Scientist: The target is the lichenan-specific enzyme IIA component of the phosphotransferase system (PTS), from Bacillota.

Target sequence: MADLEMIIFDIIGHGGNARALAYEALEKARAGEYDECDKLMEECKNEMNLAHNTQTKLVQDEIRGEDIKISLLLIHAQDQLMTSMAEQTLIMQMIEMQKELNALKN

Starting minibinder: MSKEDIEQSIKFLKHDAAAYRIIERKSPERAEAARVGRKLAEFLIEHLEKGRSFSPLDRVKEIAKAAAEDGQDELAEQLLEQYEQIKEAR

Predicted starting complex, target first:
């Protein structure tokens, strides 16, 4: 198993990528560029999958009785991941609202 | 949102809530902050499980408040601005 710190940084990196992609997709939806918006959201979901796959393994290991070391860095990574997940969830719905707004203004 | 997108989001949010429960149990000094994070995950799960969309404008303020409590001030402002624009356009 790779160093726990390296695993934690992978979670933060993929979560950050997902965050950036979600905001980019929202800007494309505002511009009415829906094909590019969909492409960016698919990339966002792929990055979120990668971040959560690693987190899920740590959770499953703890449930199985592995003694997972809880560190300030691990807690920070979970907070960043939750923030990114909340942003993705909200932005997906904001994109749908933006499509309605665009249709109303045209 | 597709049905598949909603199901995947709920799956990940359940894993996030489980991670927060581990932190709550093992880290007394961070337990209160972890509980806030878990409750946000649970709120989003409930929202998605009801099959509701963000289409109903009367729910926008609840979502913006949840976003702001998670530290998403800019996103909460954008959500509220979007809501006002839809109201004015209708």
């Amino acid at each position: 198993m790779a160093d726990l710190e390296m695993i934690i940084f992978d979670i933060i990196g993929h979560g950050g990528n997902a965050r950036a992609l979600a905001y980019e997709a929202l800007e494309k939806a505002r511009a009415g560029e829906y094909d590019e918006c969909d492409k960016l959201m698919e990339e966002c979901k792929n990055e979120m999958n990668l971040a959560h796959n690693t987190q899920t393994k740590l959770v499953q290991d703890e449930i199985r009785g592995e003694d997972i070391k809880i560190s300030l860095l691990l807690i920070h990574a979970q907070d960043q991941l939750m923030t990114s997940m909340a942003e993705q969830t909200l932005i997906m719905q904001m994109i749908e609202m933006q499509k309605e707004l665009n249709a109303l203004k045209n | 949102m597709s049905k598949e997108d909603i199901e995947q989001s709920i799956k990940f949010l359940k894993h996030d809530a489980a991670a927060y429960r581990i932190i709550e149990r093992k880290s007394p000094e961070r337990a209160e902050a972890a509980r806030v994070g878990r409750k946000l995950a649970e709120f989003l799960i409930e929202h998605l499980e009801k099959g509701r969309s963000f289409s109903p404008l009367d729910r926008v303020k609840e979502i913006a408040k949840a976003a702001a409590e998670d530290g998403q001030d800019e996103l909460a402002e954008q959500l509220l601005e979007q809501y006002e624009q839809i109201k004015e356009a209708r």

Colleague: The structures and binding effects discussed here are all computed, and none is measured.

Scientist: Assess whether K26E, in the binder's first helix, damages binding to the target.

Colleague: It does; predicted binding suffers. K26 forms a salt bridge with target E62, while glutamate finds no lasting partner, probably because it carries the same charge as E62. The binder's H15 also loses contact with target T56. K26 stays.

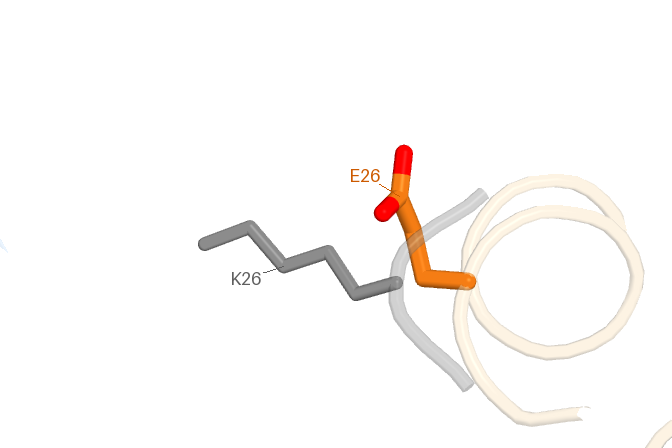
K26E with the old binder laid onto the new pose, old side chain gray and new orange; target residues, blue in close-ups, are too distant to appear here. Throughout, dashed lines are the polar contacts of just the one model drawn; the discussion ignores those that don't recur across predictions.

Scientist: Sort H15D, in the same helix, into one of three bins: stronger binder, weaker binder, or no change.

Colleague: Weaker binder, by prediction. H15 both hydrogen-bonds to target T56 and packs against it. Aspartate keeps the bond but loses the packing, suggesting that surface contact matters here. H15 remains.

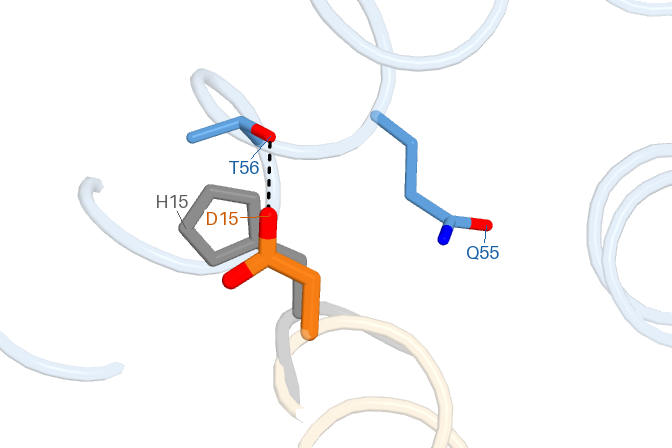
H15D beside target Q55 and T56.

Scientist: Does binding get worse or better with R25Y?

Colleague: Worse, most likely. The binder's R25, also in the first helix, makes its own salt bridge with target E62. Neutral tyrosine cannot replace that pairing and settles against nothing else on the target, so arginine stays.

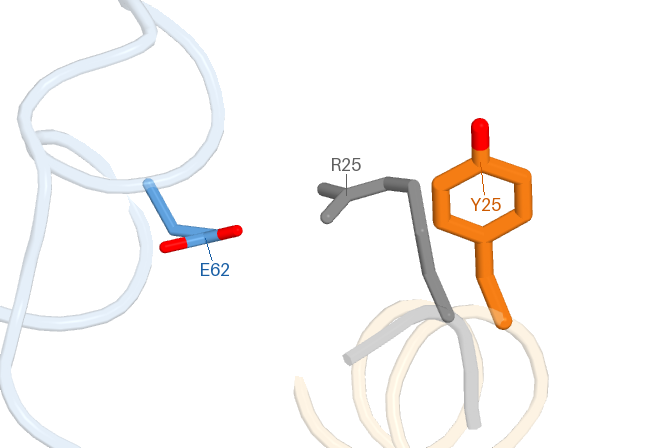
R25Y beside target E62.

Scientist: True or false: Y20E would cost the binder some of its binding.

Colleague: False; predicted binding is about the same. Y20, on the first helix, rests against target M82, whereas glutamate only grazes target Q78 and M82. The ring's packing seems dispensable, but with nothing gained, the starting sequence remains the working design.

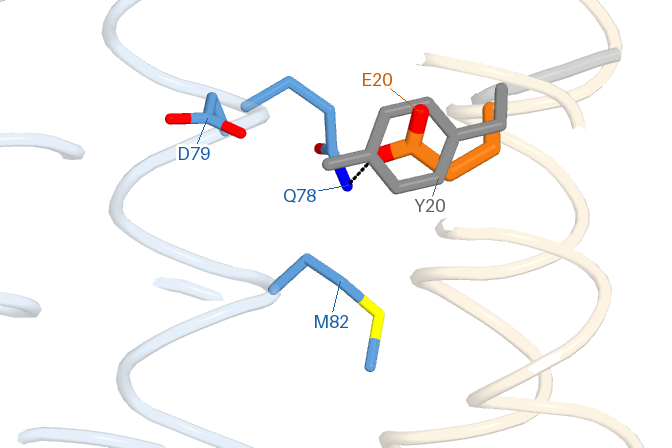
Y20E with target Q78, D79 and M82.

Scientist: Assess whether F54E, in the loop between the binder's second and third helices, damages binding.

Colleague: It doesn't; predicted binding improves. F54 lies against target Q93, while glutamate has no stable contact. Elsewhere, binder Q72 gains a hydrogen bond to target E87, and binder D70 meets target T83, though it also nears the like charge of E87. Some other packing is lost, and the contacts don't clearly explain the gain. F54E enters the working design.

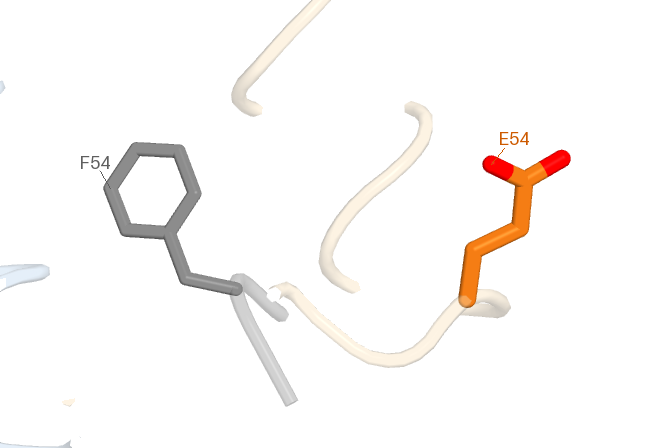
F54E with the old binder laid onto the new pose and no target residue near enough to draw.

Scientist: Back in the first helix, where does D16E belong: stronger, weaker or unchanged?

Colleague: Much weaker, in the prediction. In the working design, D16 hydrogen-bonds to target H52, Q55 and Q78 and packs against H52 and M82. With glutamate, the binder's placement is too uncertain to read contacts from. The charge is the same, so the extra methylene may be more than this site accommodates. D16 stays.

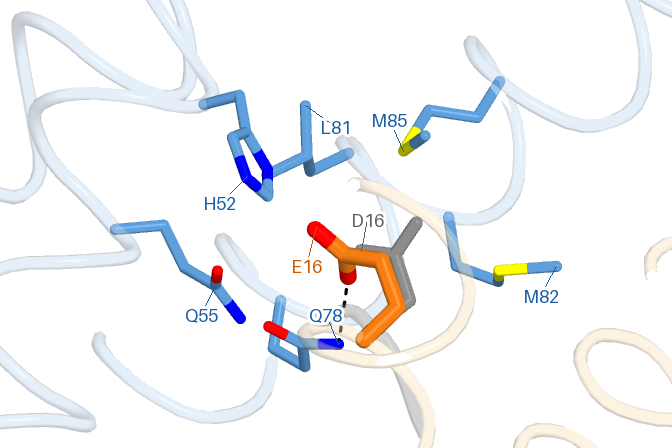
D16E among target H52, Q55, Q78 and M82.

Scientist: Does binding get worse or better with D16S?

Colleague: Far worse, most likely. Serine loses aspartate's hydrogen bonds and merely brushes target Q78, M82 and M85. Binder K26 also lets go of target D67 and I68. Serine is presumably too short to reach the polar partners, besides lacking the charge, and it is not kept.

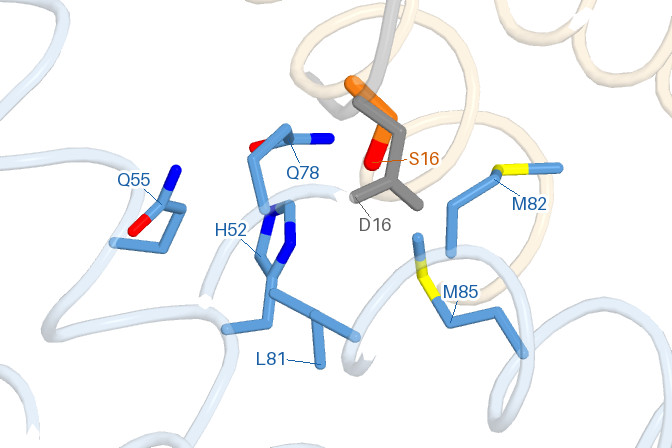
D16S among target H52, Q55, Q78, M82 and M85.

Scientist: True or false: H15I would cost the binder some binding.

Colleague: False; it is predicted to gain. Isoleucine gives up histidine's hydrogen bond to target T56 but packs against both Q55 and T56. In the binder's second helix, L40 and L44 also pick up target A86 and T89, respectively. Together with H15D, this suggests that covering the nonpolar parts of those side chains matters more than the hydrogen bond. H15I joins F54E in the working design.

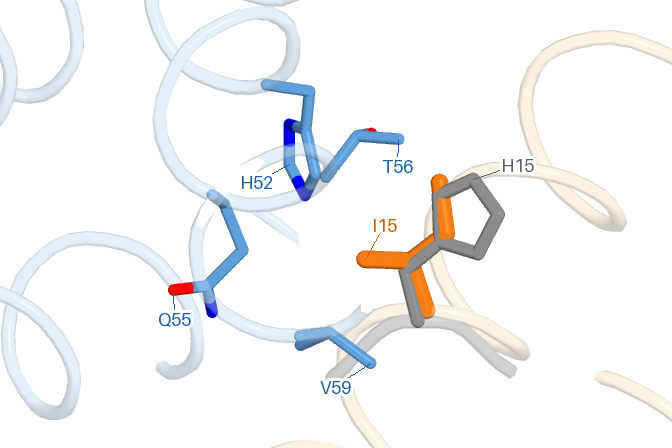
H15I with target H52, Q55, T56 and V59.

Scientist: Assess whether Q82I, in the binder's fourth helix, damages binding.

Colleague: It doesn't; modelled binding improves. Q82 packs against target M94 and M97 and hydrogen-bonds to Q98 and the M94 backbone. Isoleucine drops the bonds and keeps the packing, while binder L57 also reaches M97. A hydrophobic side chain plausibly suits these methionines better than an amide, which is costly to strip of water. Q82I is carried forward.

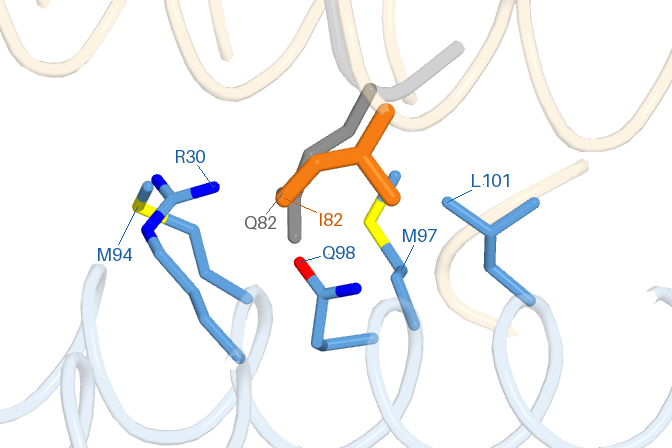
Q82I with target M94, M97, Q98 and L101.

Scientist: Which bin takes D16N: stronger binder, weaker binder, or no change?

Colleague: A much weaker binder, as computed. D16 now hydrogen-bonds to target H52 and Q55. Asparagine keeps those bonds and adds one to target Q78, but stops packing against H52, and the second helix loses the contacts that came with H15I. Since the two side chains are similar in size, the three replacements here suggest a need for both aspartate's length and its charge. D16 stays.

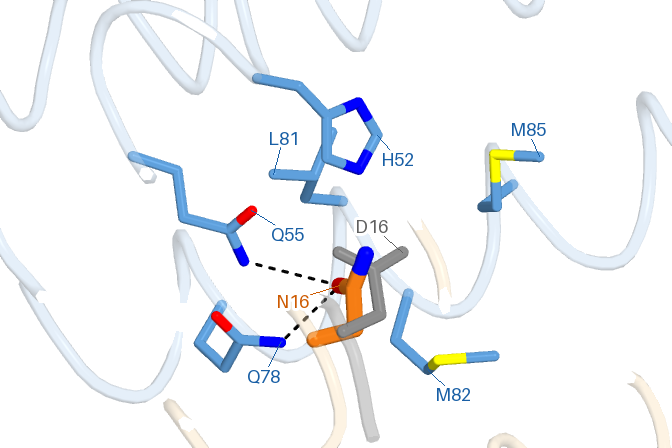
D16N among target H52, Q55, Q78 and M82.

Scientist: Is binding worse or better with F12W, in the first helix?

Colleague: Much worse, most likely. F12 nestles among target M48, N49, H52 and M85. Tryptophan keeps these, reaches target K45 and adds a hydrogen bond to H52 involving the backbone. However, binder D5, L40 and L44 lose their packing on target K45, A86 and T89, respectively. The larger ring may shift how the binder sits, so phenylalanine remains.

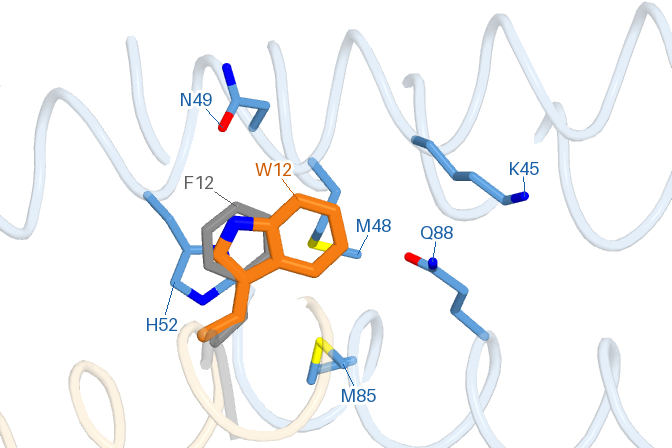
F12W with target K45, M48, N49, H52 and M85.

Scientist: True or false: I63N, in the third helix, would cost some binding.

Colleague: True; the predicted loss is large. I63 only skims target L90, and asparagine holds no contact, which hardly explains so large an effect. Binder D5, L40 and L44 again lose packing. Perhaps isoleucine supports the binder's own fold, where a polar group would fit poorly. I63 stays.

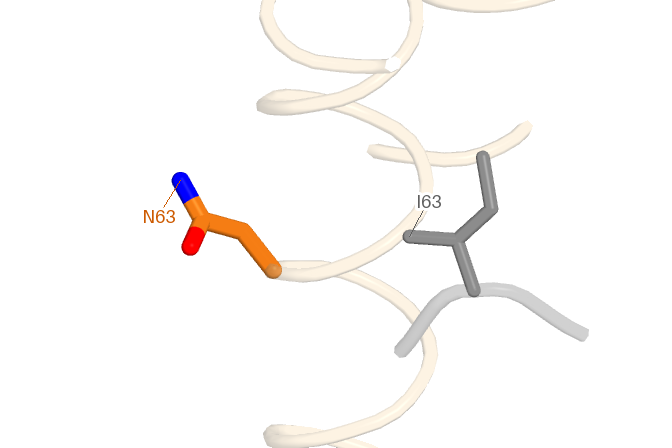
I63N with the old binder laid onto the new pose and no target residue within drawing range.

Scientist: Assess whether Q72F, in the loop before the fourth helix, damages binding.

Colleague: It does; binding is expected to suffer. Q72 touches target E87, while phenylalanine spreads across target T83, A86, E87 and L90. Despite that wider contact, binder L40 loses A86 and binder D5 loses its packing on target K45. The ring may crowd the interface or shield acidic E87 from water. Glutamine is retained.

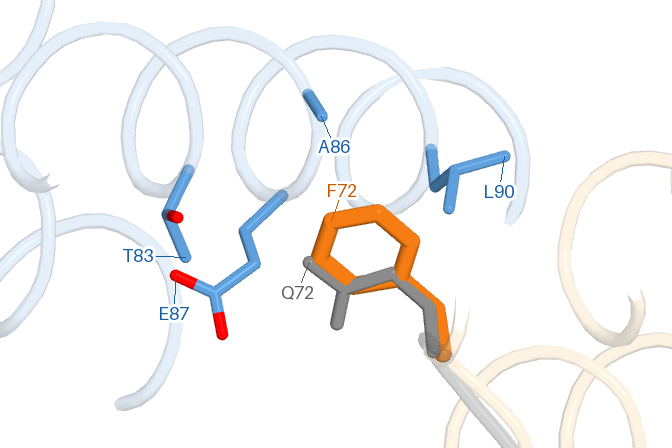
Q72F against target T83, A86, E87 and L90.

Scientist: Sort P56L, in the third helix, as stronger, weaker or unchanged.

Colleague: Weaker, by prediction. Proline and leucine both pack against target M97, so the local contacts don't explain it. Farther off, binder A67 loses target L90, and binder R90 loses target L104. Proline's rigidity may help position this helix, and it stays.

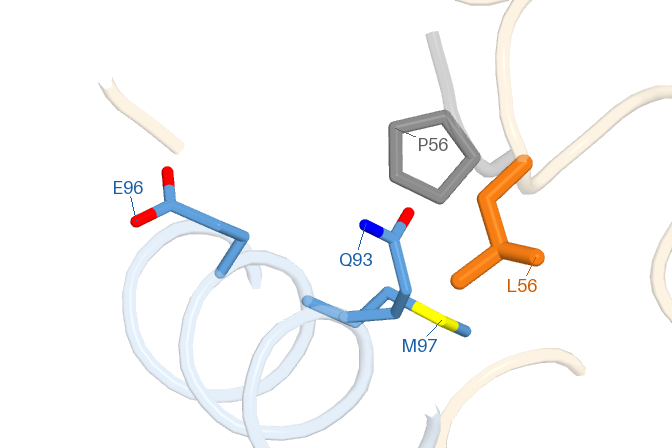
P56L with target Q93, E96 and M97.

Scientist: Does binding get worse or better with R90N, at the binder's C-terminus?

Colleague: Far worse, most likely. R90 forms a salt bridge with target E100 and lies against target L104; short, neutral asparagine does neither. Binder R59 pairs with E100 instead, but binder P56 and L57 come away from target M97. Arginine's reach and charge seem to secure this end of the interface, so it is kept.

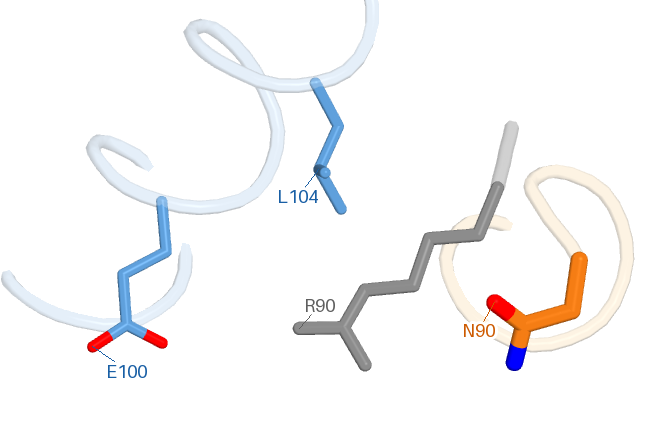
R90N with target E100 and L104.

Scientist: True or false: L44I, in the second helix, would cost some binding.

Colleague: True, and the predicted loss is large. L44 packs against target A86 and T89, whereas isoleucine reaches only A86. Binder L40 loses A86, and binder K26 loses its salt bridge with target E62. Isoleucine branches nearer the backbone, so shape probably matters as well as hydrophobicity. L44 stays.

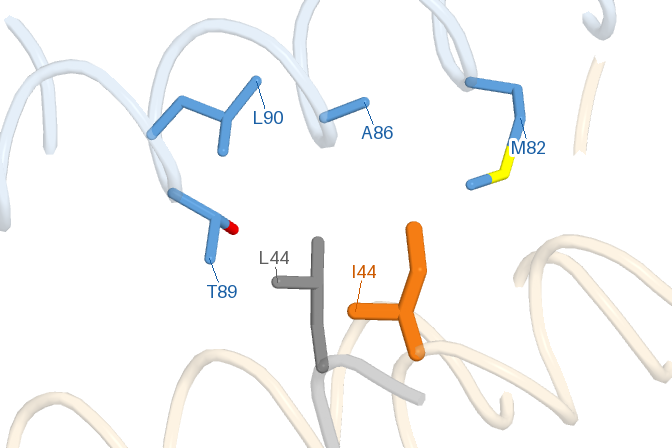
L44I with target M82, A86, T89 and L90.

Scientist: Which design is best overall?

Colleague: The one carrying F54E+H15I+Q82I. It is predicted to bind far better than the starting design, with a confidently modelled interface.

Final sequence: MSKEDIEQSIKFLKIDAAAYRIIERKSPERAEAARVGRKLAEFLIEHLEKGRSESPLDRVKEIAKAAAEDGQDELAEQLLEIYEQIKEAR

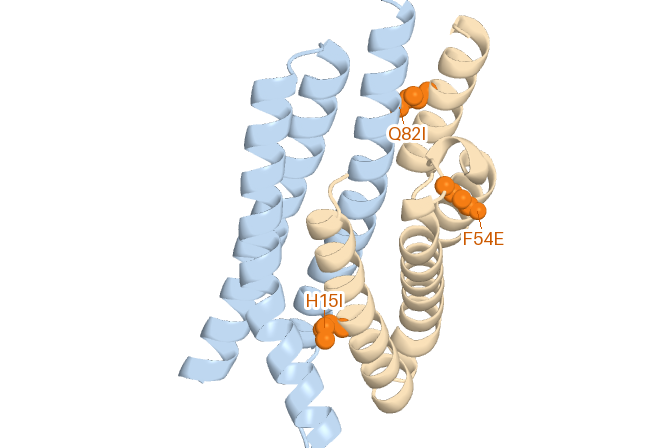
The final complex, with the target pale blue, the binder pale orange and the side chains that differ from the start as orange spheres.

Scientist: What does this target want from a binder?

Colleague: Along the binder's first helix, the predictions favor phenylalanine at 12 among target M48, H52 and M85, aspartate at 16 against target H52 and Q55, and hydrophobic isoleucine at 15 over target Q55 and T56. They also favor positive charges facing the target's acids: binder R25 and K26 at E62, and binder R90 at E100.

Elsewhere, they favor leucine at binder 44 against target A86 and T89, and isoleucine at 82 on target M94 and M97. Binder P56 and I63 are worth keeping, possibly for structural reasons. Glutamate is preferred to phenylalanine at 54, without a clear contact explanation, and is tolerated at 20.

The predictions argue against removing those positive charges, altering the length or charge of binder D16, making 63 polar, or changing the branching at 44. They also discourage bulkier rings at 12 and 72, where touching more of the target comes with weaker predicted binding.